# Reshaping a minibinder for a DUF3016 protein

The target, a DUF3016 domain-containing protein from Oxalobacteraceae: MKKEIRRLLLAGAVLLASNGAWAQAASNTEVRYDKPEQFMDVSFDQHKREEVLTELTRHFEKLGATLPAGQQLKIVVKDIDLAGRENPALRTANDIRVMTGGADWPRISLSYVLEQDGKVIGSADAQLSDMAYLTHMNRYASGERLRYEKRMIDEWFAKAFNIPLSRLNRSS

The starting binder, 83 residues long: MTVEEWLEEEAKEEGYDSLEELLSLAKNGDSEALASLNKIRNEFLSIVKIQPPEEAKLHKRFMKAVFRKYGYEEYLKKYPEFQ

Predicted structure:
Amino acid sequence: MKKEIRRLLLAGAVLLASNGAWAQAASNTEVRYDKPEQFMDVSFDQHKREEVLTELTRHFEKLGATLPAGQQLKIVVKDIDLAGRENPALRTANDIRVMTGGADWPRISLSYVLEQDGKVIGSADAQLSDMAYLTHMNRYASGERLRYEKRMIDEWFAKAFNIPLSRLNRSS
Amino acid sequence: MTVEEWLEEEAKEEGYDSLEELLSLAKNGDSEALASLNKIRNEFLSIVKIQPPEEAKLHKRFMKAVFRKYGYEEYLKKYPEFQ
């Protein structure tokens, strides 16, 4: 609760039916996934893959909301390799991943464009990787979905946009 | 980030130039530095409380190693959560 003015980022149209507490436009962050069926390791199941992408999009939108007023962030995700490995013996509804700490660390390849009032002020390609994902401080609870990927993305975002990591984690 | 990097960031958030400065002042009896350190300790414990047990144990070990590096491991010995 420190340093927050307000959390005004939500998609107002989505919640028009919910009572007018919403003043919200769409998120200042747009996320696209380039050929997600070709990503290195997300899920062999299309439905589970879509759930992962939805969760990651929400996370990028949450982070993007911390940017200064008037900024828009446009992200293209080009590859995802989630932490751990799927259990091939449980190939139907089970999406439990086994974390060994071997060659199973999370990786995400993306590019982004940062705009201020409609003008590009930055862009880059980024290769996110966390070989030490089991040893880094991780504020996400043991039951949080994608907690290792979320932590990795938080750290990247903090560095890329010069925002203290503590500010990104204010709602933890 | 590592536990040491996290501690560095928390020390700077509390207004110190570095983790080393904070720990040195606290070790020498500066009451404001000790209050800041107590606050950081409580935040660390709130984080590890909700983590998987094996990660929590590892982070506490790293916390002790960092305090040993800066010559102030006795601070943590007062608290059962680190024993």
């Amino acid at each position: 609760m420190k340093k927050e003015i307000r959390r005004l980022l939500l998609a107002g149209a989505v919640l028009l039916a919910s009572n007018g507490a919403w003043a919200q436009a769409a998120s200042n962050t747009e996320v696209r996934y380039d050929k997600p069926e070709q990503f290195m390791d997300v899920s062999f199941d299309q439905h589970k893959r879509e759930e992962v992408l939805t969760e990651l999009t929400r996370h990028f939108e949450k982070l993007g909301a911390t940017l200064p007023a008037g900024q828009q962030l446009k992200i293209v995700v080009k590859d995802i390799d989630l932490a751990g490995r799927e259990n091939p013996a449980l190939r139907t509804a089970n999406d439990i991943r086994v974390m060994t700490g071997g060659a199973d660390w999370p990786r995400i390849s993306l590019s982004y464009v940062l705009e201020q009032d409609g003008k590009v002020i930055g862009s880059a390609d980024a290769q996110l990787s966390d070989m030490a994902y089991l040893t880094h401080m991780n504020r996400y609870a043991s039951g949080e979905r994608l907690r290792y990927e979320k932590r990795m993305i938080d750290e990247w975002f903090a560095k890329a946009f010069n925002i203290p990591l503590s500010r990104l984690n204010r709602s933890s | 980030m590592t536990v040491e990097e996290w501690l560095e960031e928390e020390a700077k958030e509390e207004g110190y130039d570095s983790l080393e400065e904070l720990l040195s002042l606290a070790k020498n009896g500066d009451s404001e530095a000790l209050a800041s350190l107590n606050k950081i300790r409580n935040e660390f414990l709130s984080i590890v409380k909700i983590q998987p047990p094996e990660e929590a144990k590892l982070h506490k070990r790293f916390m002790k190693a960092v305090f040993r590096k800066y010559g102030y491991e006795e601070y943590l010995k007062k608290y059962p959560e680190f024993q």

The site centers on a target loop running from Leu134 to Ser142, flanked by Arg147, Tyr148, Glu155, Leu165 and Ser166. Residues numbered above 83 are always the target's, and all others are the binder's. Each variant is built from, and compared with, the best design so far, called the parent. All structures and outcomes here are computed, and none is confirmed by experiment.

## 1. What happens with isoleucine 47 to methionine and histidine 59 to lysine?

Ile47 rests against Met137 and Arg139. His59 touches Met137 and hydrogen-bonds to the backbone of Thr135 and His136.

Prediction: The variant ranks about level, so the parent stays. Met47 adds contact with Asn138, and Lys59 bonds to the Leu134 backbone instead. Phe62 settles against Thr135, but contacts with Arg139 (from Glu43), Leu165 and Ser166 disappear. Gains and losses may cancel.

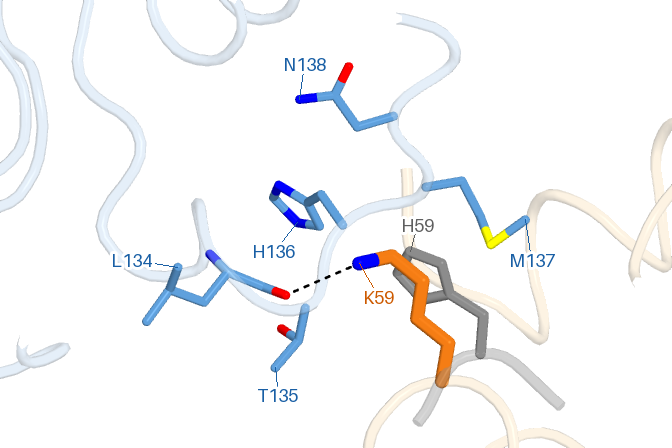
Histidine 59 to lysine near Leu134 through Asn138, with the old side chain gray, the new one orange and target residues blue. In every panel, a dashed line is a polar contact in that particular model; the text follows the consensus of the predictions, so the two can differ.

## 2. What about tryptophan 6 to threonine and phenylalanine 62 to proline?

Trp6, in the first helix, lies against Met137. Phe62, in the fourth, grazes Thr135.

Prediction: This pair ranks far worse, with no reliable binding arrangement. Threonine offers methionine much less nonpolar surface, and proline can disrupt a helix. Either could be responsible.

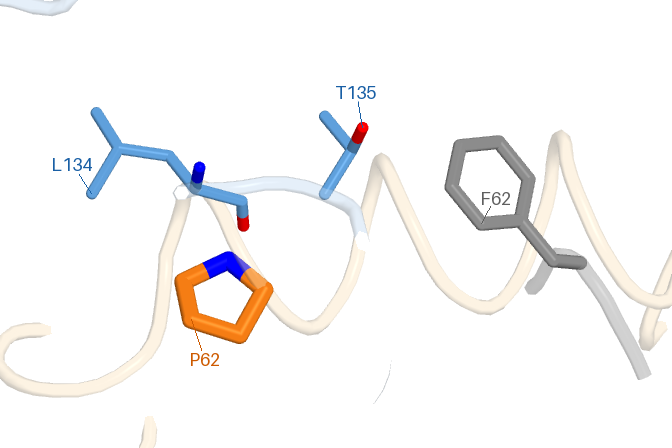
Phenylalanine 62 to proline, overlaid on the parent's pose near Leu134 and Thr135.

## 3. How do methionine 1 to histidine, valine 3 to phenylalanine and isoleucine 50 to histidine fare?

Met1 touches Leu165, and its backbone bonds to Met137 and Glu155. Val3 contacts Met137. Ile50 leans on Ala141 and shares a backbone hydrogen bond with Ser142.

Prediction: Binding is expected to be essentially unchanged, and the parent remains. His1 bonds to His136 and Glu155 but gives up Met137 and Leu165. Phe3 and His50 preserve the old contacts, while Glu10 gains a salt bridge to Arg139. This looks like an even trade.

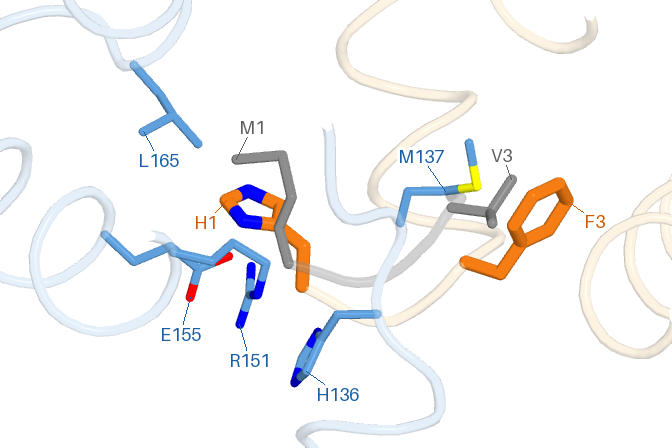
Methionine 1 to histidine and valine 3 to phenylalanine, with His136, Met137, Glu155 and Leu165.

## 4. What follows from valine 3 to proline, tryptophan 6 to isoleucine and glutamate 43 to tyrosine?

Val3 and Trp6 both press on Met137. Glu43, in the third helix, forms a salt bridge with Arg139.

Prediction: The calculation strongly disfavors the set and cannot place the binder with confidence. Reduced cover over Met137 and the lost negative charge are both plausible causes.

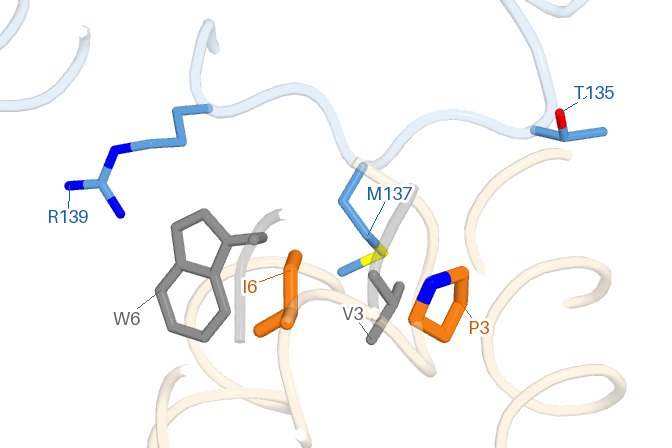
Tryptophan 6 to isoleucine and valine 3 to proline, beside Thr135, Met137 and Arg139.

## 5. What about threonine 2 to serine, glutamine 51 to glutamate and histidine 59 to leucine?

Thr2 brushes His136 and Met137. Gln51, in a loop, bonds to the Asn138 backbone, and His59 to that of Thr135 and His136.

Prediction: A much weaker binder is expected, and its position is uncertain. Leucine's side chain cannot hydrogen-bond, making it a suspect, though nothing isolates it.

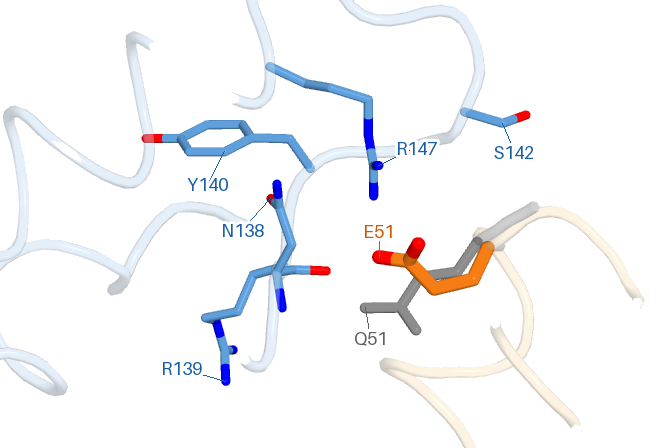
Glutamine 51 to glutamate, overlaid on the parent's pose near Asn138, Tyr140 and Arg147.

## 6. What do glutamate 43 to aspartate, isoleucine 47 to methionine and glutamate 55 to aspartate do?

Glu43 pairs with Arg139, and Ile47 contacts Met137 and Arg139. Glu55, in the fourth helix, pairs with Arg147 and hydrogen-bonds to Tyr148.

Prediction: Together they are predicted to diminish binding sharply, leaving no dependable pose. Met47 is tolerated in variant 1, which casts suspicion on the aspartates. They keep the charge but may be too short to reach the arginines.

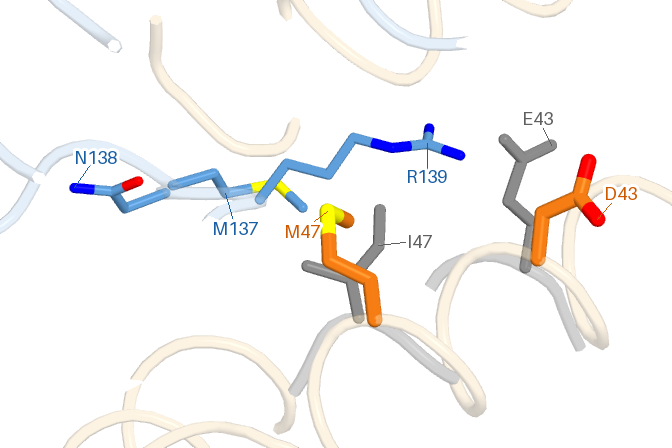
Isoleucine 47 to methionine and glutamate 43 to aspartate, with Met137, Asn138 and Arg139.

## 7. How about glutamate 43 to methionine, isoleucine 47 to serine and isoleucine 50 to leucine?

These third-helix residues line the target loop: Glu43 at Arg139, Ile47 at Met137 and Arg139, and Ile50 at Ala141 and Ser142.

Prediction: The variant ranks far worse, without a trustworthy docked structure. Removing both the charge and the nonpolar bulk beside Arg139 may be too much.

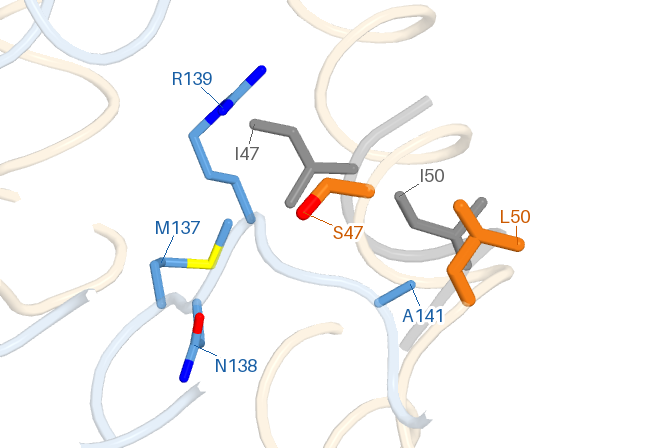
Isoleucine 50 to leucine and isoleucine 47 to serine, near Met137, Arg139 and Ala141.

## 8. What comes of valine 3 to methionine and leucine 58 to arginine?

Val3 meets Met137, while Leu58, in the fourth helix, sits against Thr135.

Prediction: The pair is computed to be unfavorable. Met3 keeps the Met137 contact. Arg58 shifts to Leu134, touching it and bonding to its backbone, and Phe62 now meets Thr135. His59, however, loses its hydrogen bonds to the loop, which may outweigh those gains.

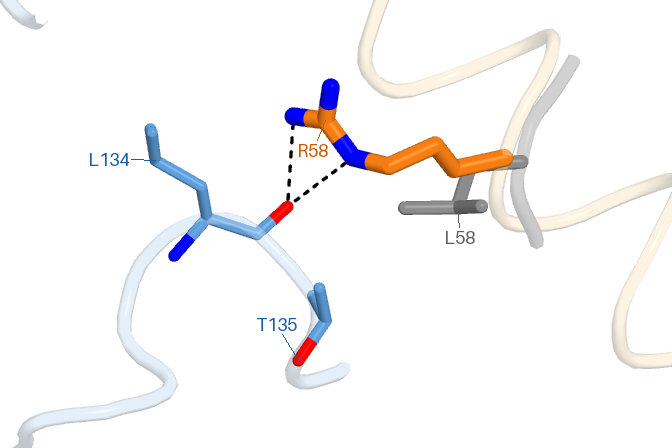
Leucine 58 to arginine, beside Leu134 and Thr135.

## 9. What happens with methionine 1 to glutamate and proline 52 to tyrosine?

Met1 sits by Met137, Glu155 and Leu165. Pro52, in the loop before the fourth helix, nestles against Ser142 and Arg147.

Prediction: Expected binding is much weaker, and no convincing complex emerges. Glu1 could repel Glu155, while tyrosine could crowd or loosen the turn.

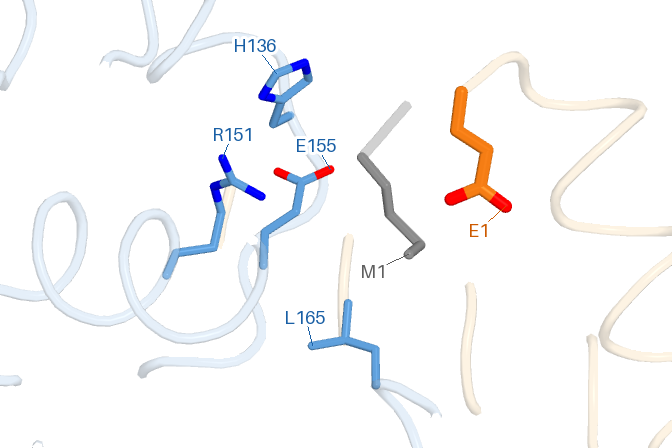
Methionine 1 to glutamate, overlaid on the parent's pose near Arg151, Glu155 and Leu165.

## 10. What about glutamate 43 to aspartate, glutamine 51 to glutamate and phenylalanine 62 to tryptophan?

Glu43 pairs with Arg139, Gln51 bonds to the Asn138 backbone, and Phe62 skims Thr135.

Prediction: This variant ranks worse. Glu51 retains a bond to Asn138 and Trp62 still only skims Thr135, but Asp43 has no lasting target contact. The missing salt bridge may contribute, although variant 1 loses it with no net penalty.

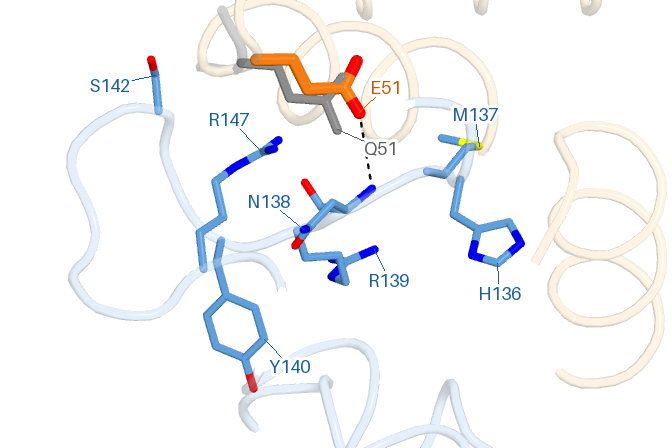
Glutamine 51 to glutamate, with His136 through Tyr140, Ser142 and Arg147.

## 11. How do glutamate 43 to glycine and proline 52 to lysine fare?

Glu43 offsets the charge of Arg139, and Pro52 lies against Ser142 and Arg147.

Prediction: Both together are strongly disfavored by the calculation, which leaves the pose unresolved. Glycine removes an acid and may weaken the helix, while lysine brings positive charge toward Arg147.

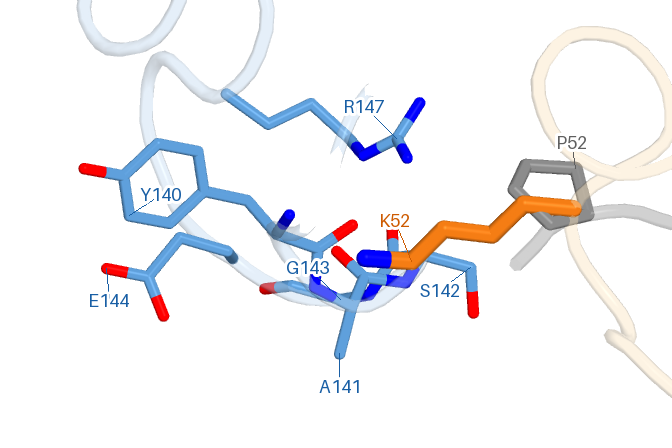
Proline 52 to lysine, overlaid on the parent's pose near Ser142, Glu144 and Arg147.

## 12. What do proline 52 to glycine, leucine 58 to valine and phenylalanine 62 to tyrosine do?

Pro52 contacts Ser142 and Arg147. Leu58 rests on Thr135, which Phe62 only just reaches.

Prediction: The set ranks far worse and has no reliable placement. Glycine may loosen the turn, and valine has less reach than leucine. Pro52 is replaced in variants 9 and 11 too, suggesting it matters, though it never changes alone.

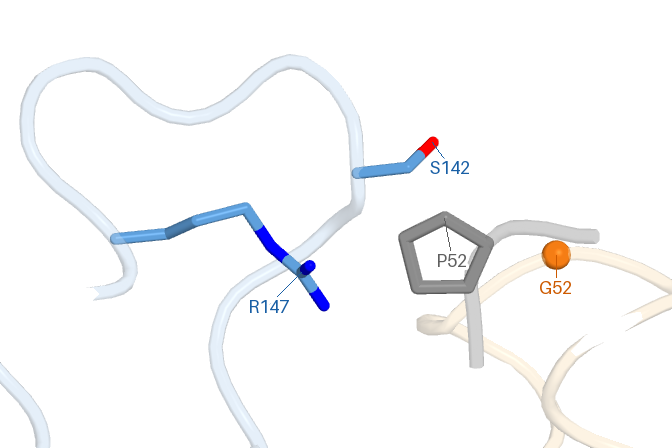
Proline 52 to glycine, beside Ser142 and Arg147.

## 13. What about glutamate 13 to glutamine, isoleucine 50 to valine and glutamate 55 to aspartate?

Glu13, in the first helix, hydrogen-bonds to Ser166. Ile50 meets Ala141 and Ser142, and Glu55 engages Arg147 and Tyr148.

Prediction: These conservative replacements are predicted to diminish binding greatly, with no settled pose. Asp55 also appears in variant 6, hinting that length matters there.

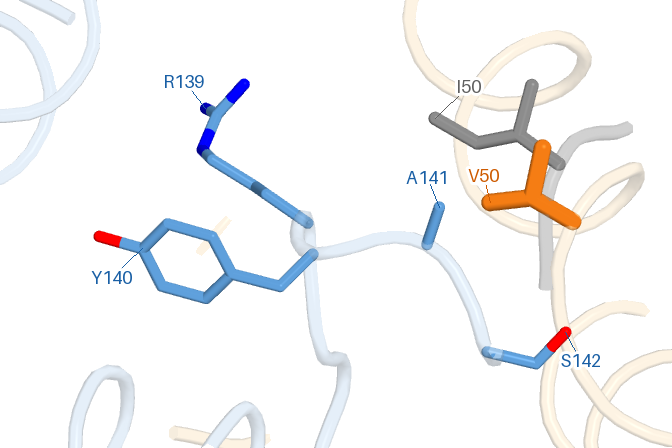
Isoleucine 50 to valine, near Arg139 through Ser142.

## 14. What follows from threonine 2 to asparagine and valine 3 to phenylalanine?

Thr2 lightly touches His136 and Met137, and Val3 lies against Met137.

Prediction: The variant ranks better and becomes the parent. Asn2 grazes His136, and Phe3 keeps the Met137 contact. Glu10 pairs with Arg139, His59 adds contact with Thr135, and the Met1 backbone switches from Met137 to His136. Gln51 loses its Asn138 bond. The gain may come from this wider settling, since the replaced residues add no new partners.

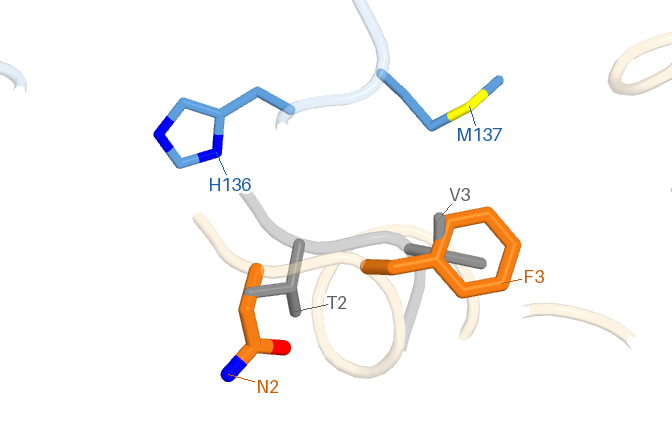
Valine 3 to phenylalanine and threonine 2 to asparagine, with His136 and Met137.

## 15. What happens with methionine 1 to glutamine, glutamate 10 to arginine and phenylalanine 62 to alanine?

Met1 now bonds through its backbone to His136 and Glu155, and touches Leu165. Glu10 pairs with Arg139, and Phe62 brushes Thr135.

Prediction: A far weaker binder is expected. Gln1 bonds to Met137 and Glu155 but misses Leu165, while Arg10 and Ala62 make no steady contact. Gln51 gains hydrogen bonds, yet Glu43 leaves Arg139, Leu58 leaves Thr135 and Glu13 stops pressing on Ser166. Reversing a charge near Arg139 plausibly contributes.

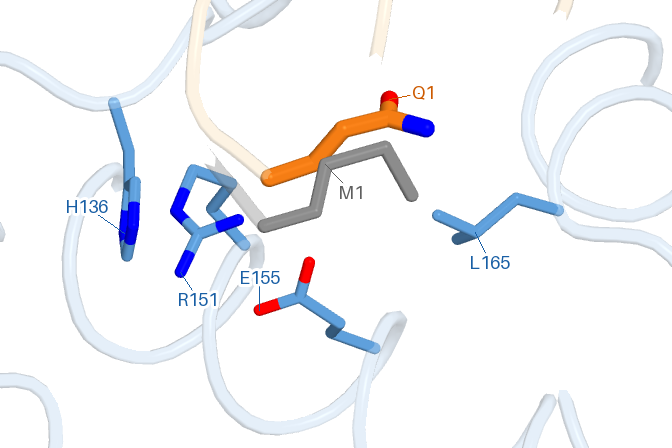
Methionine 1 to glutamine, near His136, Arg151, Glu155 and Leu165.

## 16. How about isoleucine 50 to lysine and methionine 63 to phenylalanine?

Ile50 meets Ala141 and bonds to the Ser142 backbone. Met63, in the fourth helix, has no consistent target contact.

Prediction: The calculation disfavors the pair. Lys50 keeps the old contacts, and Phe63 stays clear of the target. Gln51 regains Asn138, but the Glu10 salt bridge and the His59 bond to Thr135 vanish. Added positive charge near Arg139 may hurt, though the contacts give no clear cause.

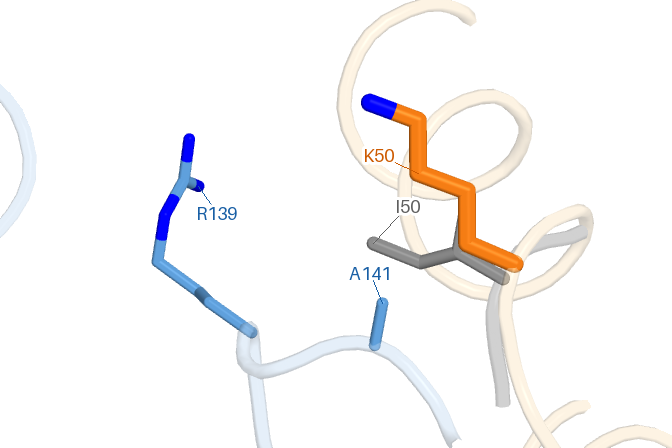
Isoleucine 50 to lysine, beside Arg139 and Ala141.

## 17. What do phenylalanine 3 to valine, glutamine 51 to asparagine and histidine 59 to glutamine do?

Phe3 contacts Met137, and Gln51 only grazes the target. His59 lies along Thr135 to Met137, bonding to the backbone of Thr135 and His136.

Prediction: The set is predicted to boost binding and becomes the parent, with Asn2 retained. Asn51 bonds to the backbone of Asn138 and Tyr140. Gln59 preserves the backbone bonds, Val3 still meets Met137, and the Met1 backbone returns to Met137. The shorter amide at 51 may fit the loop better, but its share cannot be separated.

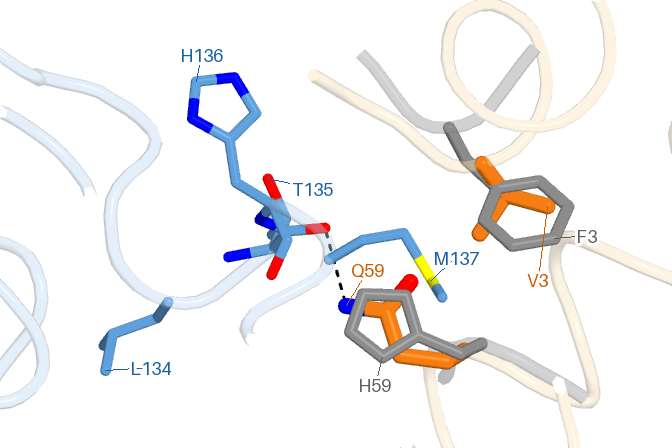
Histidine 59 to glutamine and phenylalanine 3 to valine, with Leu134 through Met137.

## 18. What about glutamate 55 to glycine, leucine 58 to phenylalanine and glutamine 59 to methionine?

Glu55 engages Arg147 and Tyr148, and Leu58 rests on Thr135. Gln59 touches Met137 and bonds to the backbone of Thr135 and His136.

Prediction: This variant ranks far worse, with no credible pose. Glycine and methionine cannot reproduce those polar interactions, which probably costs the fourth helix its hold.

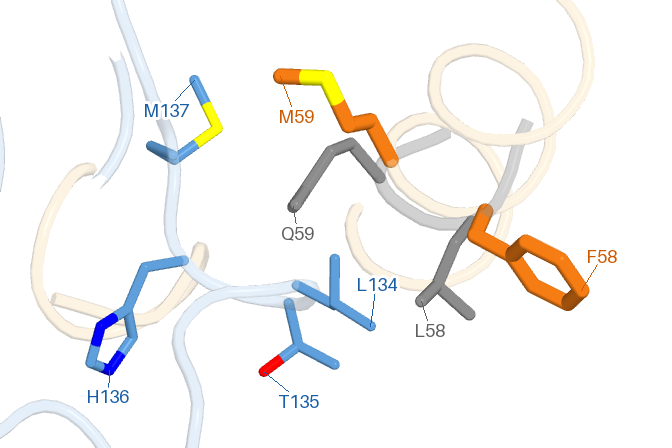
Glutamine 59 to methionine and leucine 58 to phenylalanine, overlaid on the parent's pose near Leu134 through Met137.

## What this target wants

Variant 17 is best overall, ranking far better than the start with a confidently predicted interface. It carries threonine 2 to asparagine, glutamine 51 to asparagine and histidine 59 to glutamine.

The final sequence: MNVEEWLEEEAKEEGYDSLEELLSLAKNGDSEALASLNKIRNEFLSIVKINPPEEAKLQKRFMKAVFRKYGYEEYLKKYPEFQ

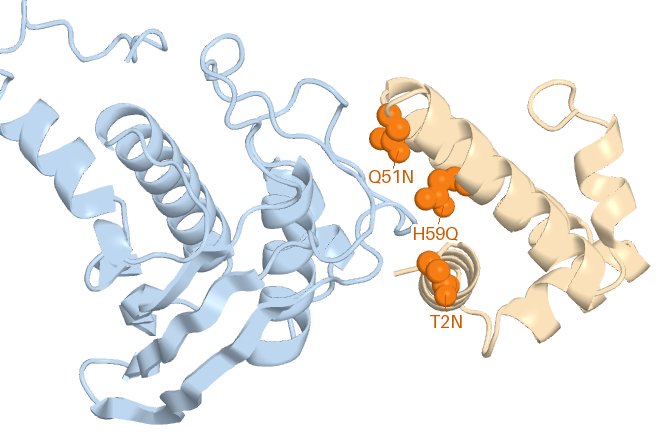
The final complex, with the target pale blue, the binder pale orange and side chains that differ from the start as orange spheres.

Since replacements always come in groups, advice on single positions is inferred. The predictions favor nonpolar cover around Met137 from Val3, Trp6, Phe44 and Ile47, with some latitude at 3 and 47. Ile50 covers Ala141, Pro52 meets Ser142, and Leu58 and Phe62 rest on Thr135. At the edge, Met1 contacts Met137, Glu155 and Leu165, and Glu13 bonds to Ser166.

They also favor polar side chains that bond to the loop's exposed backbone, notably Asn51 and Gln59, and full-length glutamates at 43 and 55 facing Arg139 and Arg147. They disfavor combinations that shorten or remove those acids, shrink Trp6, replace Pro52, make position 59 nonpolar, put proline in a helix or add positive charge near the target's arginines.